Minibinder mutations against an ArsR family transcriptional regulator

The target is an ArsR family transcriptional regulator from Gammaproteobacteria. Its binding site brings together a helix and the loop that follows it, a nearby strand, and the C-terminal end of the chain.

Target sequence: MMSPTEFFKTLSDATRLRCLFLLSQCKSLCVCDFMEILDAPQSRISRHFKYLRDAGLVTDERKDQWVHYRINPELAPQWRDMLKQNMNHIRGQQPFVDDLARLKVYLERGCC

Starting design, an 86-residue minibinder: SWSEGERRERRRRAFEEILRIFREISARRQGNGDYLMGRLWDYGLTPEDKLEVIERVMEVATPEQRRVLEAMREYALRVIRIRRAQ

In silico complex, binder last:
């Protein structure tokens, strides 16, 4: 399975951490939501999700015209729990405060 | 902030880019909503400008191309509503 070093390495990029944080707060999100919330180009979001998918942290699913990402439901419980606790510790810090506020507005209007 | 002329030129370039993608590559392979919205994002368009480009492309789209454009239109309208409520 994923080594501890691989796990922490996936968390060590600011954009990837923000993506994982957003996914820890909802069931799934499409690439466009990440682009709007993070103010980042599609190519950067997609590259980071390739990394996260290859590491086994997220899975994707096409829903109609959109690709949606979610935390891998097959992720081992110890990694899922560690991810959840890490996200709880950082949610009071920027940029995660603003990211969460923007996410809540987008969830009220539905995902793509 | 972009001048009106610069915004018009960016809209024109974005319109031509979407038409090029549809003409040269299967919409199903290259034309999913995320990819096409990414192309519009790269031109620095406001959500309102994106909507205008999408609606102009819809005027000449095939029924298959129109399906992804309609999804993109709905998303752009949602972003506009979100931003205006802020």
């Amino acid at each position: 399975m994923m080594s501890p070093t691989e796990f922490f390495k996936t968390l060590s990029d600011a954009t990837r951490l923000r993506c994982l944080f957003l996914l820890s707060q909802c069931k799934s999100l499409c690439v466009c939501d990440f682009m709007e919330i993070l103010d980042a180009p599609q190519s950067r979001i997609s590259r980071h999700f390739k990394y996260l998918r290859d590491a086994g942290l997220v899975t994707d699913e096409r829903k109609d015209q959109w690709v949606h990402y979610r935390i891998n439901p097959e992720l081992a419980p110890q990694w899922r729990d560690m991810l959840k606790q890490n996200m709880n510790h950082i949610r009071g810090q920027q940029p995660f405060v603003d990211d969460l506020a923007r996410l809540k507005v987008y969830l009220e209007r539905g995902c793509c | 902030s972009w001048s009106e002329g610069e915004r018009r030129e960016r809209r024109r370039r974005a319109f031509e880019e979407i038409l090029r993608i549809f003409r040269e590559i299967s919409a199903r392979r290259q034309g999913n909503g995320d990819y096409l919205m990414g192309r519009l994002w790269d031109y620095g368009l406001t959500p309102e400008d994106k909507l205008e480009v999408i609606e102009r492309v819809m005027e000449v789209a095939t029924p298959e191309q129109r399906r992804v454009l309609e999804a993109m239109r709905e998303y752009a309208l949602r972003v506009i509503r979100i931003r205006r409520a802020q």

Helix 2 of the binder meets target Val31, Cys32, Met35, the Asp39–Pro41 loop and the Gln65–Val67 segment. Helix 4 runs from target Gln65 and Trp66, past Glu36, to the C-terminal region. All structures and binding effects here are predictions rather than measurements, and may be mistaken. Each step mutates the running best, initially the starting design, and is compared with it; mutations carry forward only where stated.

Step 1. Met72→Ile, Val79→Lys and Ile82→Arg together are predicted to be severely damaging. Position 82 loses target Val105, and the salt bridge from binder Arg83 to target Glu36 disappears. The new positive charge beside target Arg109 may be unfavorable, though no single mutation can be blamed.

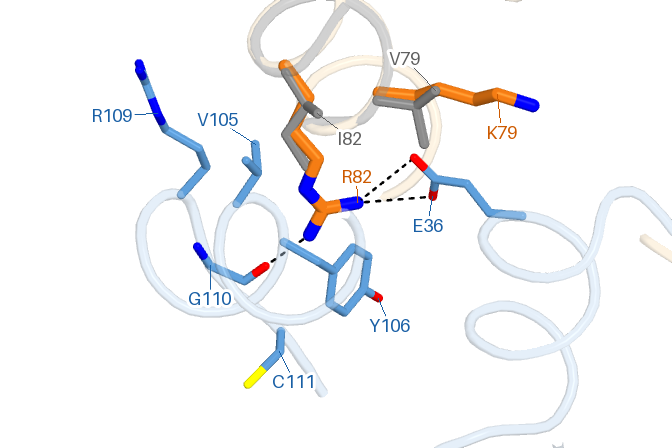
Ile82→Arg and Val79→Lys near target Glu36, Val105, Tyr106 and Arg109, with old side chains gray, new ones orange and target residues blue. Only one of the repeated predictions is pictured each time, with dashes for its possible hydrogen bonds; the discussion ignores those that don't recur across predictions.

Step 2. Met37→Gly is expected to reduce affinity sharply. The methionine in helix 2 lies against target Cys32 and Trp66, whereas glycine only grazes target Met35. Removing the side chain probably leaves a hydrophobic gap and may also loosen the helix.

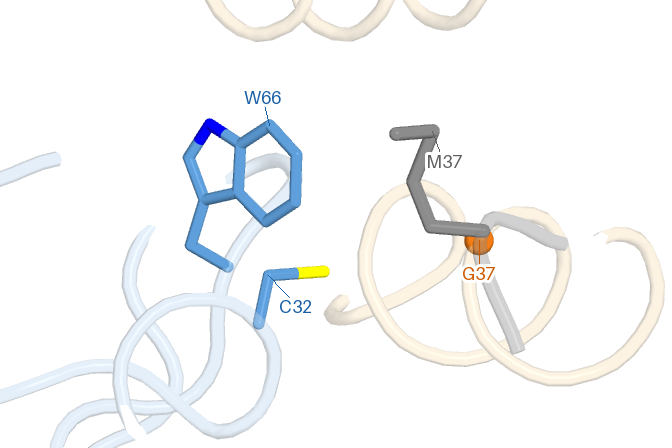
Met37→Gly beside target Cys32 and Trp66.

Step 3. The combination of Asp34→Asn, Ala71→Asp and Arg78→Tyr is predicted to be highly damaging. The original residues contact both the target's strand region and its C-terminus, but the variant cannot be placed reliably. One possible cost is putting a charge where the small binder Ala71 meets target Gln65 and Trp66.

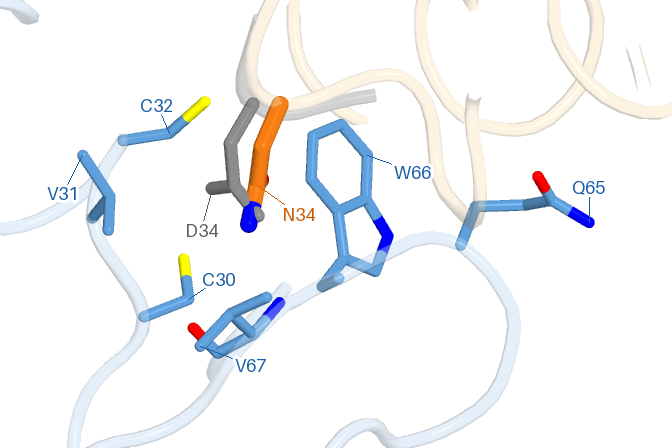
Asp34→Asn, overlaid on the earlier design's pose, with target Val31, Cys32, Trp66 and Val67.

Step 4. Glu59→Arg is predicted to be tolerated, with essentially no change. Neither residue at this helix 3 position keeps a contact with the target, which is presumably why reversing the charge matters so little.

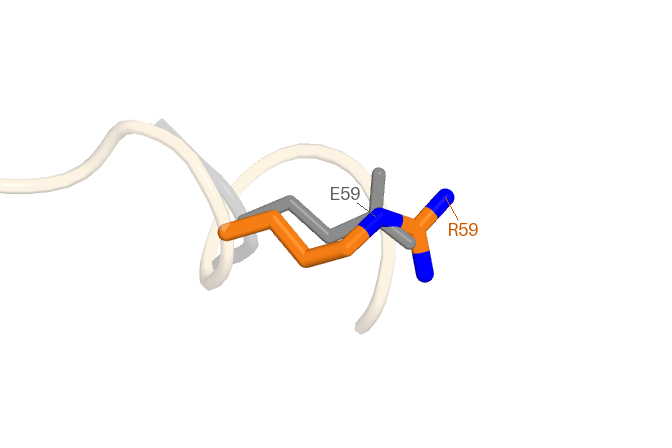
Glu59→Arg, with no target residue near enough to draw.

Step 5. Lys50→Leu is expected to reduce affinity greatly. The lysine reaches from helix 3 to form a salt bridge with target Glu36, while leucine makes no lasting contact. Binder Tyr75 also loses its hydrogen bonds to the backbone of target Cys32 and Asp33, so the cost may involve a wider shift of the interface as well as the missing charge pair.

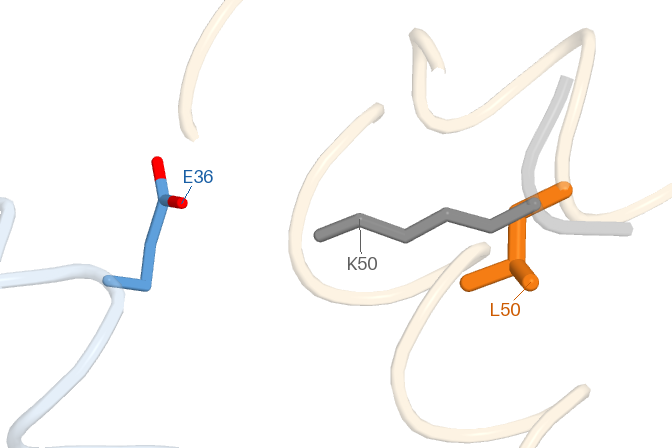
Lys50→Leu and target Glu36.

Step 6. Asn32→Thr, Met37→Phe and Arg78→Met are jointly predicted to be damaging. Loop position 32 stays marginal, and phenylalanine keeps the contacts with target Cys32 and Trp66. Binder Met78 rests on target Tyr106 and Arg109 but cannot reproduce arginine's hydrogen bond to the target Gly110 backbone, a loss that may contribute.

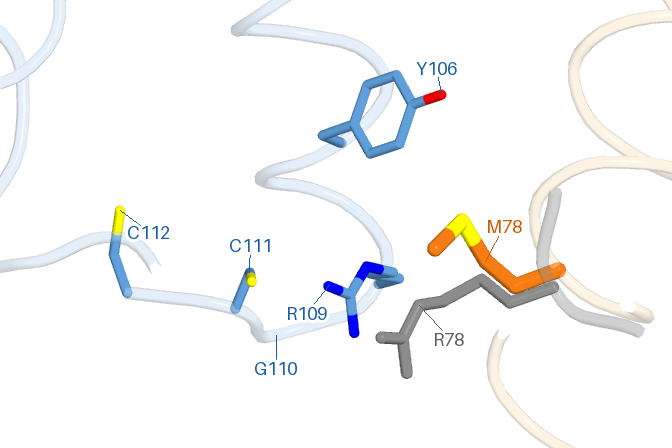
Arg78→Met near target Tyr106, Arg109 and Gly110.

Step 7. Gln86→Ile is expected to leave affinity about the same. The binder's last residue only brushes target Val105 as glutamine and has no consistent partner as isoleucine, so little appears to be at stake.

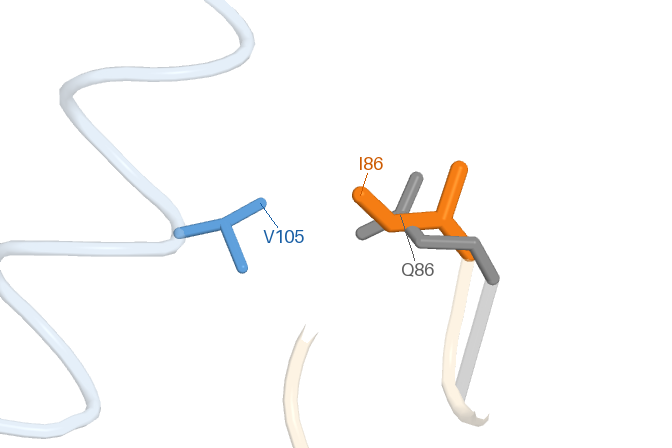
Gln86→Ile next to target Val105.

Step 8. Combining Met72→Ser, Arg78→Val and Gln86→Phe is predicted to be very damaging. No dependable binding arrangement emerges. Of the replaced residues, only Arg78 has substantial contacts, with target Arg109 and Gly110. Serine and valine are also poorer helix formers and might weaken helix 4.

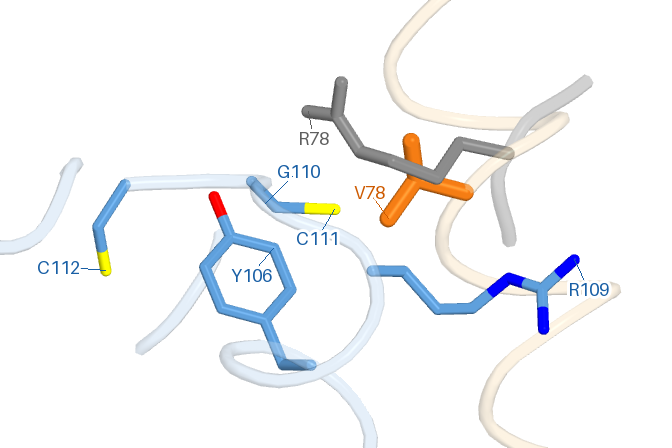
Arg78→Val with target Tyr106 and Arg109–Cys112.

Step 9. Asp34→Leu, Trp41→Phe and Arg78→Glu are expected to reduce affinity steeply. In the running best, Asp34 hydrogen-bonds to the backbone of target Cys32 and Val67, Trp41 covers target Met35 and Asp39–Pro41, and Arg78 holds target Gly110. The variant's placement is too uncertain to show which change matters.

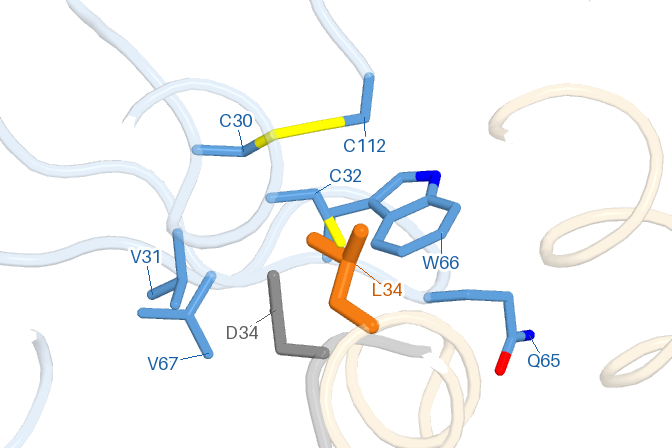
Asp34→Leu, superimposed on the earlier design's pose, among target Val31, Cys32 and Gln65–Val67.

Step 10. The set Asp42→Val, Ala71→Tyr and Ile82→Arg is predicted to be strongly damaging, and it yields no credible complex. Tyrosine may be too large for alanine's place against target Gln65 and Trp66, and arginine may suit target Val105, Tyr106 and Arg109 less well than isoleucine does. Binder Asp42 has only a glancing contact to lose.

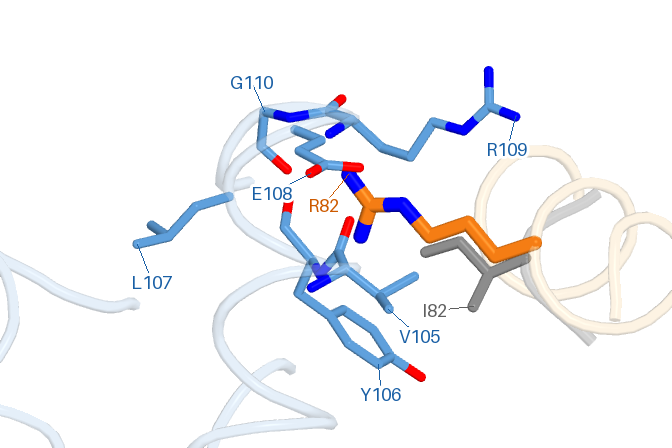
Ile82→Arg, laid onto the earlier design's pose, near target Val105, Tyr106 and Arg109.

Step 11. Met37→Trp, Val68→Leu and Arg78→Asn together are predicted to be advantageous. Trp37 keeps target Cys32, exchanges target Trp66 for Met35 and Glu36, and hydrogen-bonds to that glutamate. Binder Trp41 now touches Glu36 too, while binder Lys50 loses its salt bridge. Leu68 stays on target Gln65, and Asn78 gives up the bond to target Gly110. An indole, with its broad face and NH donor, plausibly suits this partly hydrophobic, partly acidic patch, but its effect is not isolated. All three mutations enter the running best.

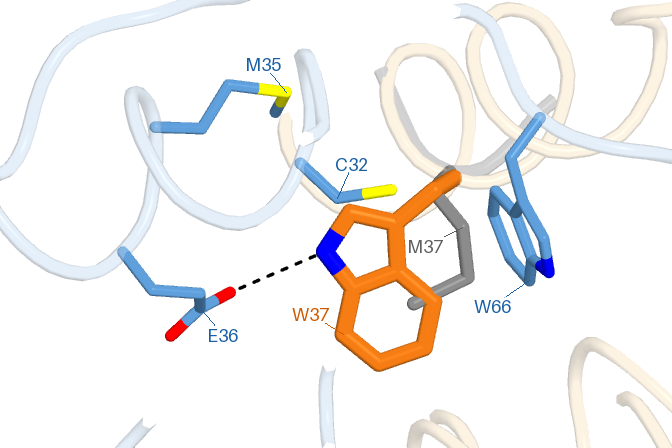
Met37→Trp with target Cys32, Met35, Glu36 and Trp66.

Step 12. Gly38→Phe, Trp41→Tyr and Tyr75→Thr are expected to reduce affinity drastically, and the variant has no well-defined position on the target. Threonine is probably too short to replace Tyr75, which hydrogen-bonds to target Cys32 and Asp33 and lies against target Glu36 and Trp66. Either helix 2 mutation could also contribute.

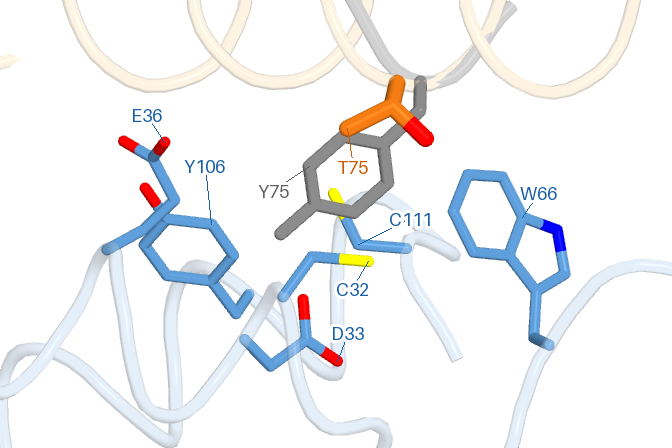
Tyr75→Thr, overlaid on the earlier design's pose, with target Cys32, Asp33, Glu36 and Trp66.

Step 13. Taken together, Leu68→Glu, Met72→Leu and Arg81→Lys are predicted to be severely damaging. Glu68 still meets target Gln65, Leu72 settles against target Trp66, and position 81 loses a faint contact with target Arg109. Binder Trp41 parts from target Glu36. These modest changes do not explain so large an effect.

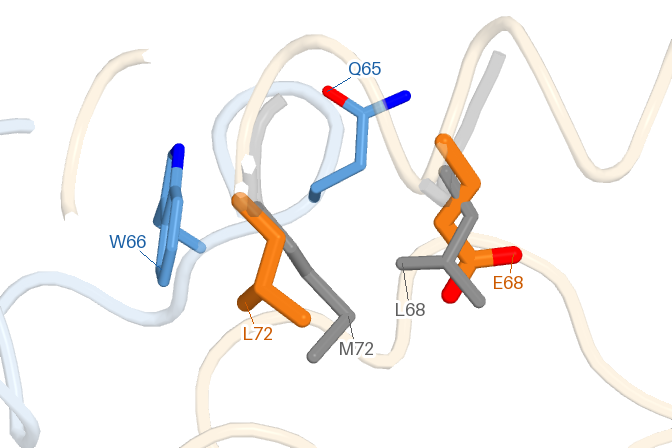
Leu68→Glu and Met72→Leu beside target Gln65 and Trp66.

Step 14. Trp41→His is expected to reduce affinity. Tryptophan spreads over target Met35, Glu36 and Asp39–Pro41, whereas histidine offers only a hydrogen bond to Glu36. The salt bridge from binder Lys50 returns, but these polar contacts apparently do not repay the lost packing.

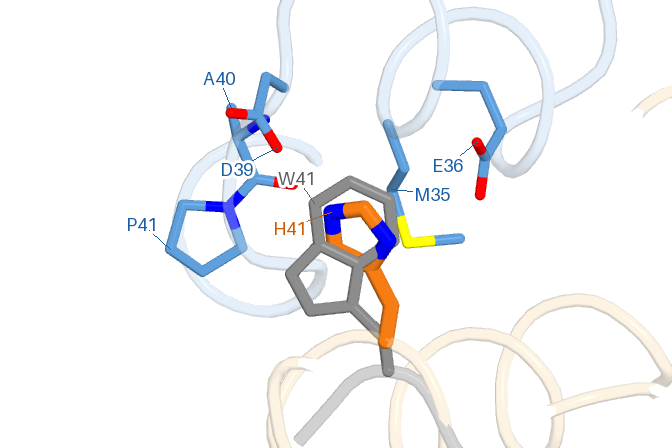
Trp41→His with target Met35, Glu36 and Asp39–Pro41.

Step 15. Asp34→Leu is expected to enhance affinity. Aspartate's hydrogen bonds to the backbone of target Cys32 and Val67 go, as does its contact with target Trp66. Leucine instead nestles against target Val31, Gln42 and Val67, and its backbone hydrogen-bonds to that of target Gln65. A nonpolar side chain probably suits this valine-lined spot because it avoids the cost of burying a charge. The mutation joins the running best. It also appears in step 9, on an earlier background, a reminder that a combination says little about each member.

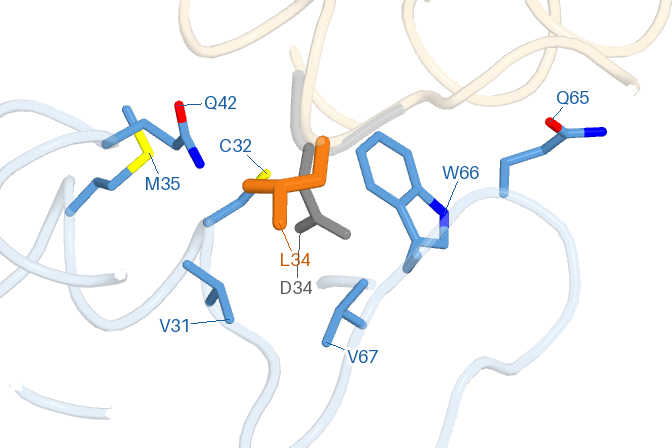
Asp34→Leu among target Val31, Gln42, Gln65 and Val67.

Step 16. Asn32→Leu is predicted to be tolerated, with no clear gain or loss. Either loop residue only skims target Gln65. Elsewhere, binder Met72 gains contact with target Trp66, and binder Asn78 loses the contact it has with target Cys111 in the running best.

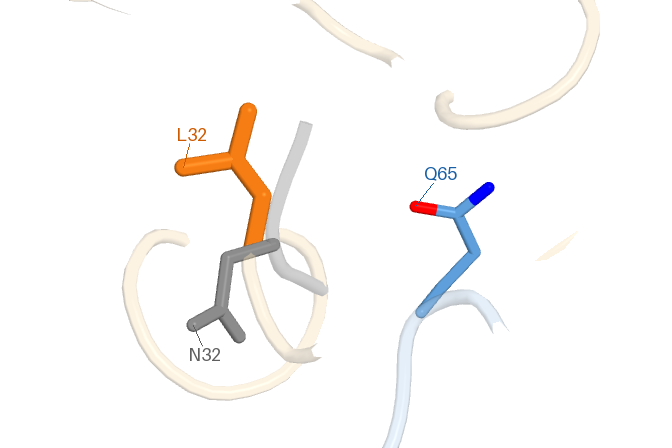
Asn32→Leu next to target Gln65.

Step 17. Trp41→His, now made alongside Leu34, is predicted to be highly damaging. Histidine retains target Met35 and hydrogen-bonds to target Glu36, but again leaves the Asp39–Pro41 loop uncovered. Binder Arg83 also comes close to the like-charged target Arg102, and binder Asn78 loses target Cys111, which may add to the penalty.

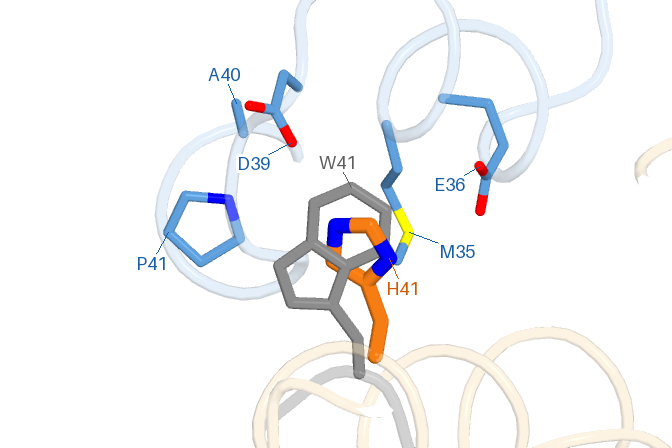
Trp41→His near target Met35, Glu36 and Asp39–Pro41.

Step 18. The combination of Gly33→Ala, Trp41→Phe and Asn78→Arg is expected to reduce affinity greatly. Ala33 adds contact with target Gln65 and Trp66, but neighboring Leu34 loses its backbone bond to Gln65, perhaps through crowding. Phe41 no longer reaches target Glu36 or Asp39, and binder Trp37 moves from target Cys32 to Trp66. New salt bridges, from Arg78 to target Asp33 and from Lys50 to target Glu36, seem not to compensate.

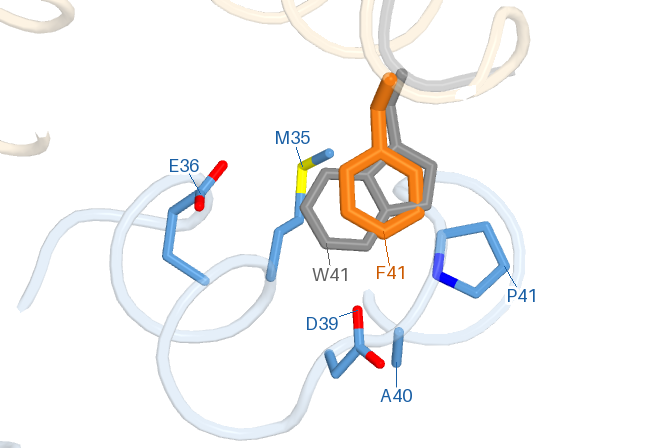
Trp41→Phe with target Met35, Glu36 and Asp39–Pro41.

Step 19. Asp42→Met, Leu68→Lys and Tyr75→Trp are predicted to be very damaging, leaving no trustworthy bound structure. Tryptophan lacks tyrosine's hydroxyl and may not fit among target Cys32, Asp33 and Trp66, though its effect cannot be separated from those of the other mutations.

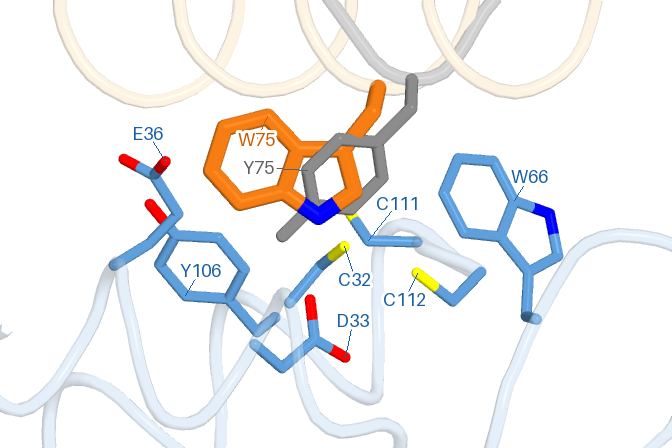
Tyr75→Trp, laid onto the earlier design's pose, with target Cys32, Asp33, Glu36 and Trp66.

The best design overall carries Met37→Trp, Val68→Leu and Arg78→Asn from step 11 and Asp34→Leu from step 15. These are predicted to be highly advantageous relative to the start, and the interface is modelled with confidence.

Final sequence: SWSEGERRERRRRAFEEILRIFREISARRQGNGLYLWGRLWDYGLTPEDKLEVIERVMEVATPEQRRLLEAMREYALNVIRIRRAQ

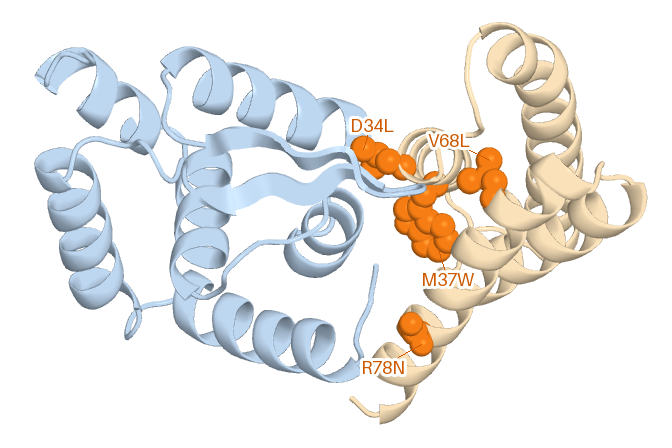
The whole final complex, with the target pale blue, the binder pale orange and side chains that differ from the start as orange spheres.

On binder helix 2, the predictions favor substantial hydrophobic side chains: leucine at 34 against target Val31 and Val67, and tryptophan at 41 across target Met35 and Asp39–Pro41. Single mutations support both choices. Position 37 appears to need bulk against target Cys32, and tryptophan, favored as part of a combination, also hydrogen-bonds to target Glu36. Binder Gly33 and Leu34 pair with the backbone of target Gln65.

On helix 4, the favored design has leucine at 68 and a small alanine at 71 by target Gln65, a hydrogen-bonding tyrosine at 75 by target Cys32 and Asp33, valine at 79 and arginine at 83 by target Glu36, and a nonpolar isoleucine at 82 on target Val105 and Tyr106. This evidence is weaker, resting on contacts and combined mutations.

The predictions argue against glycine at binder position 37, histidine at 41 and, at least in the starting design, leucine in place of Lys50. More tentatively, they disfavor new charges at 68, 71, 79 or 82 and replacing Tyr75. The single mutations at the outlying positions 32, 59 and 86 are expected to make little difference.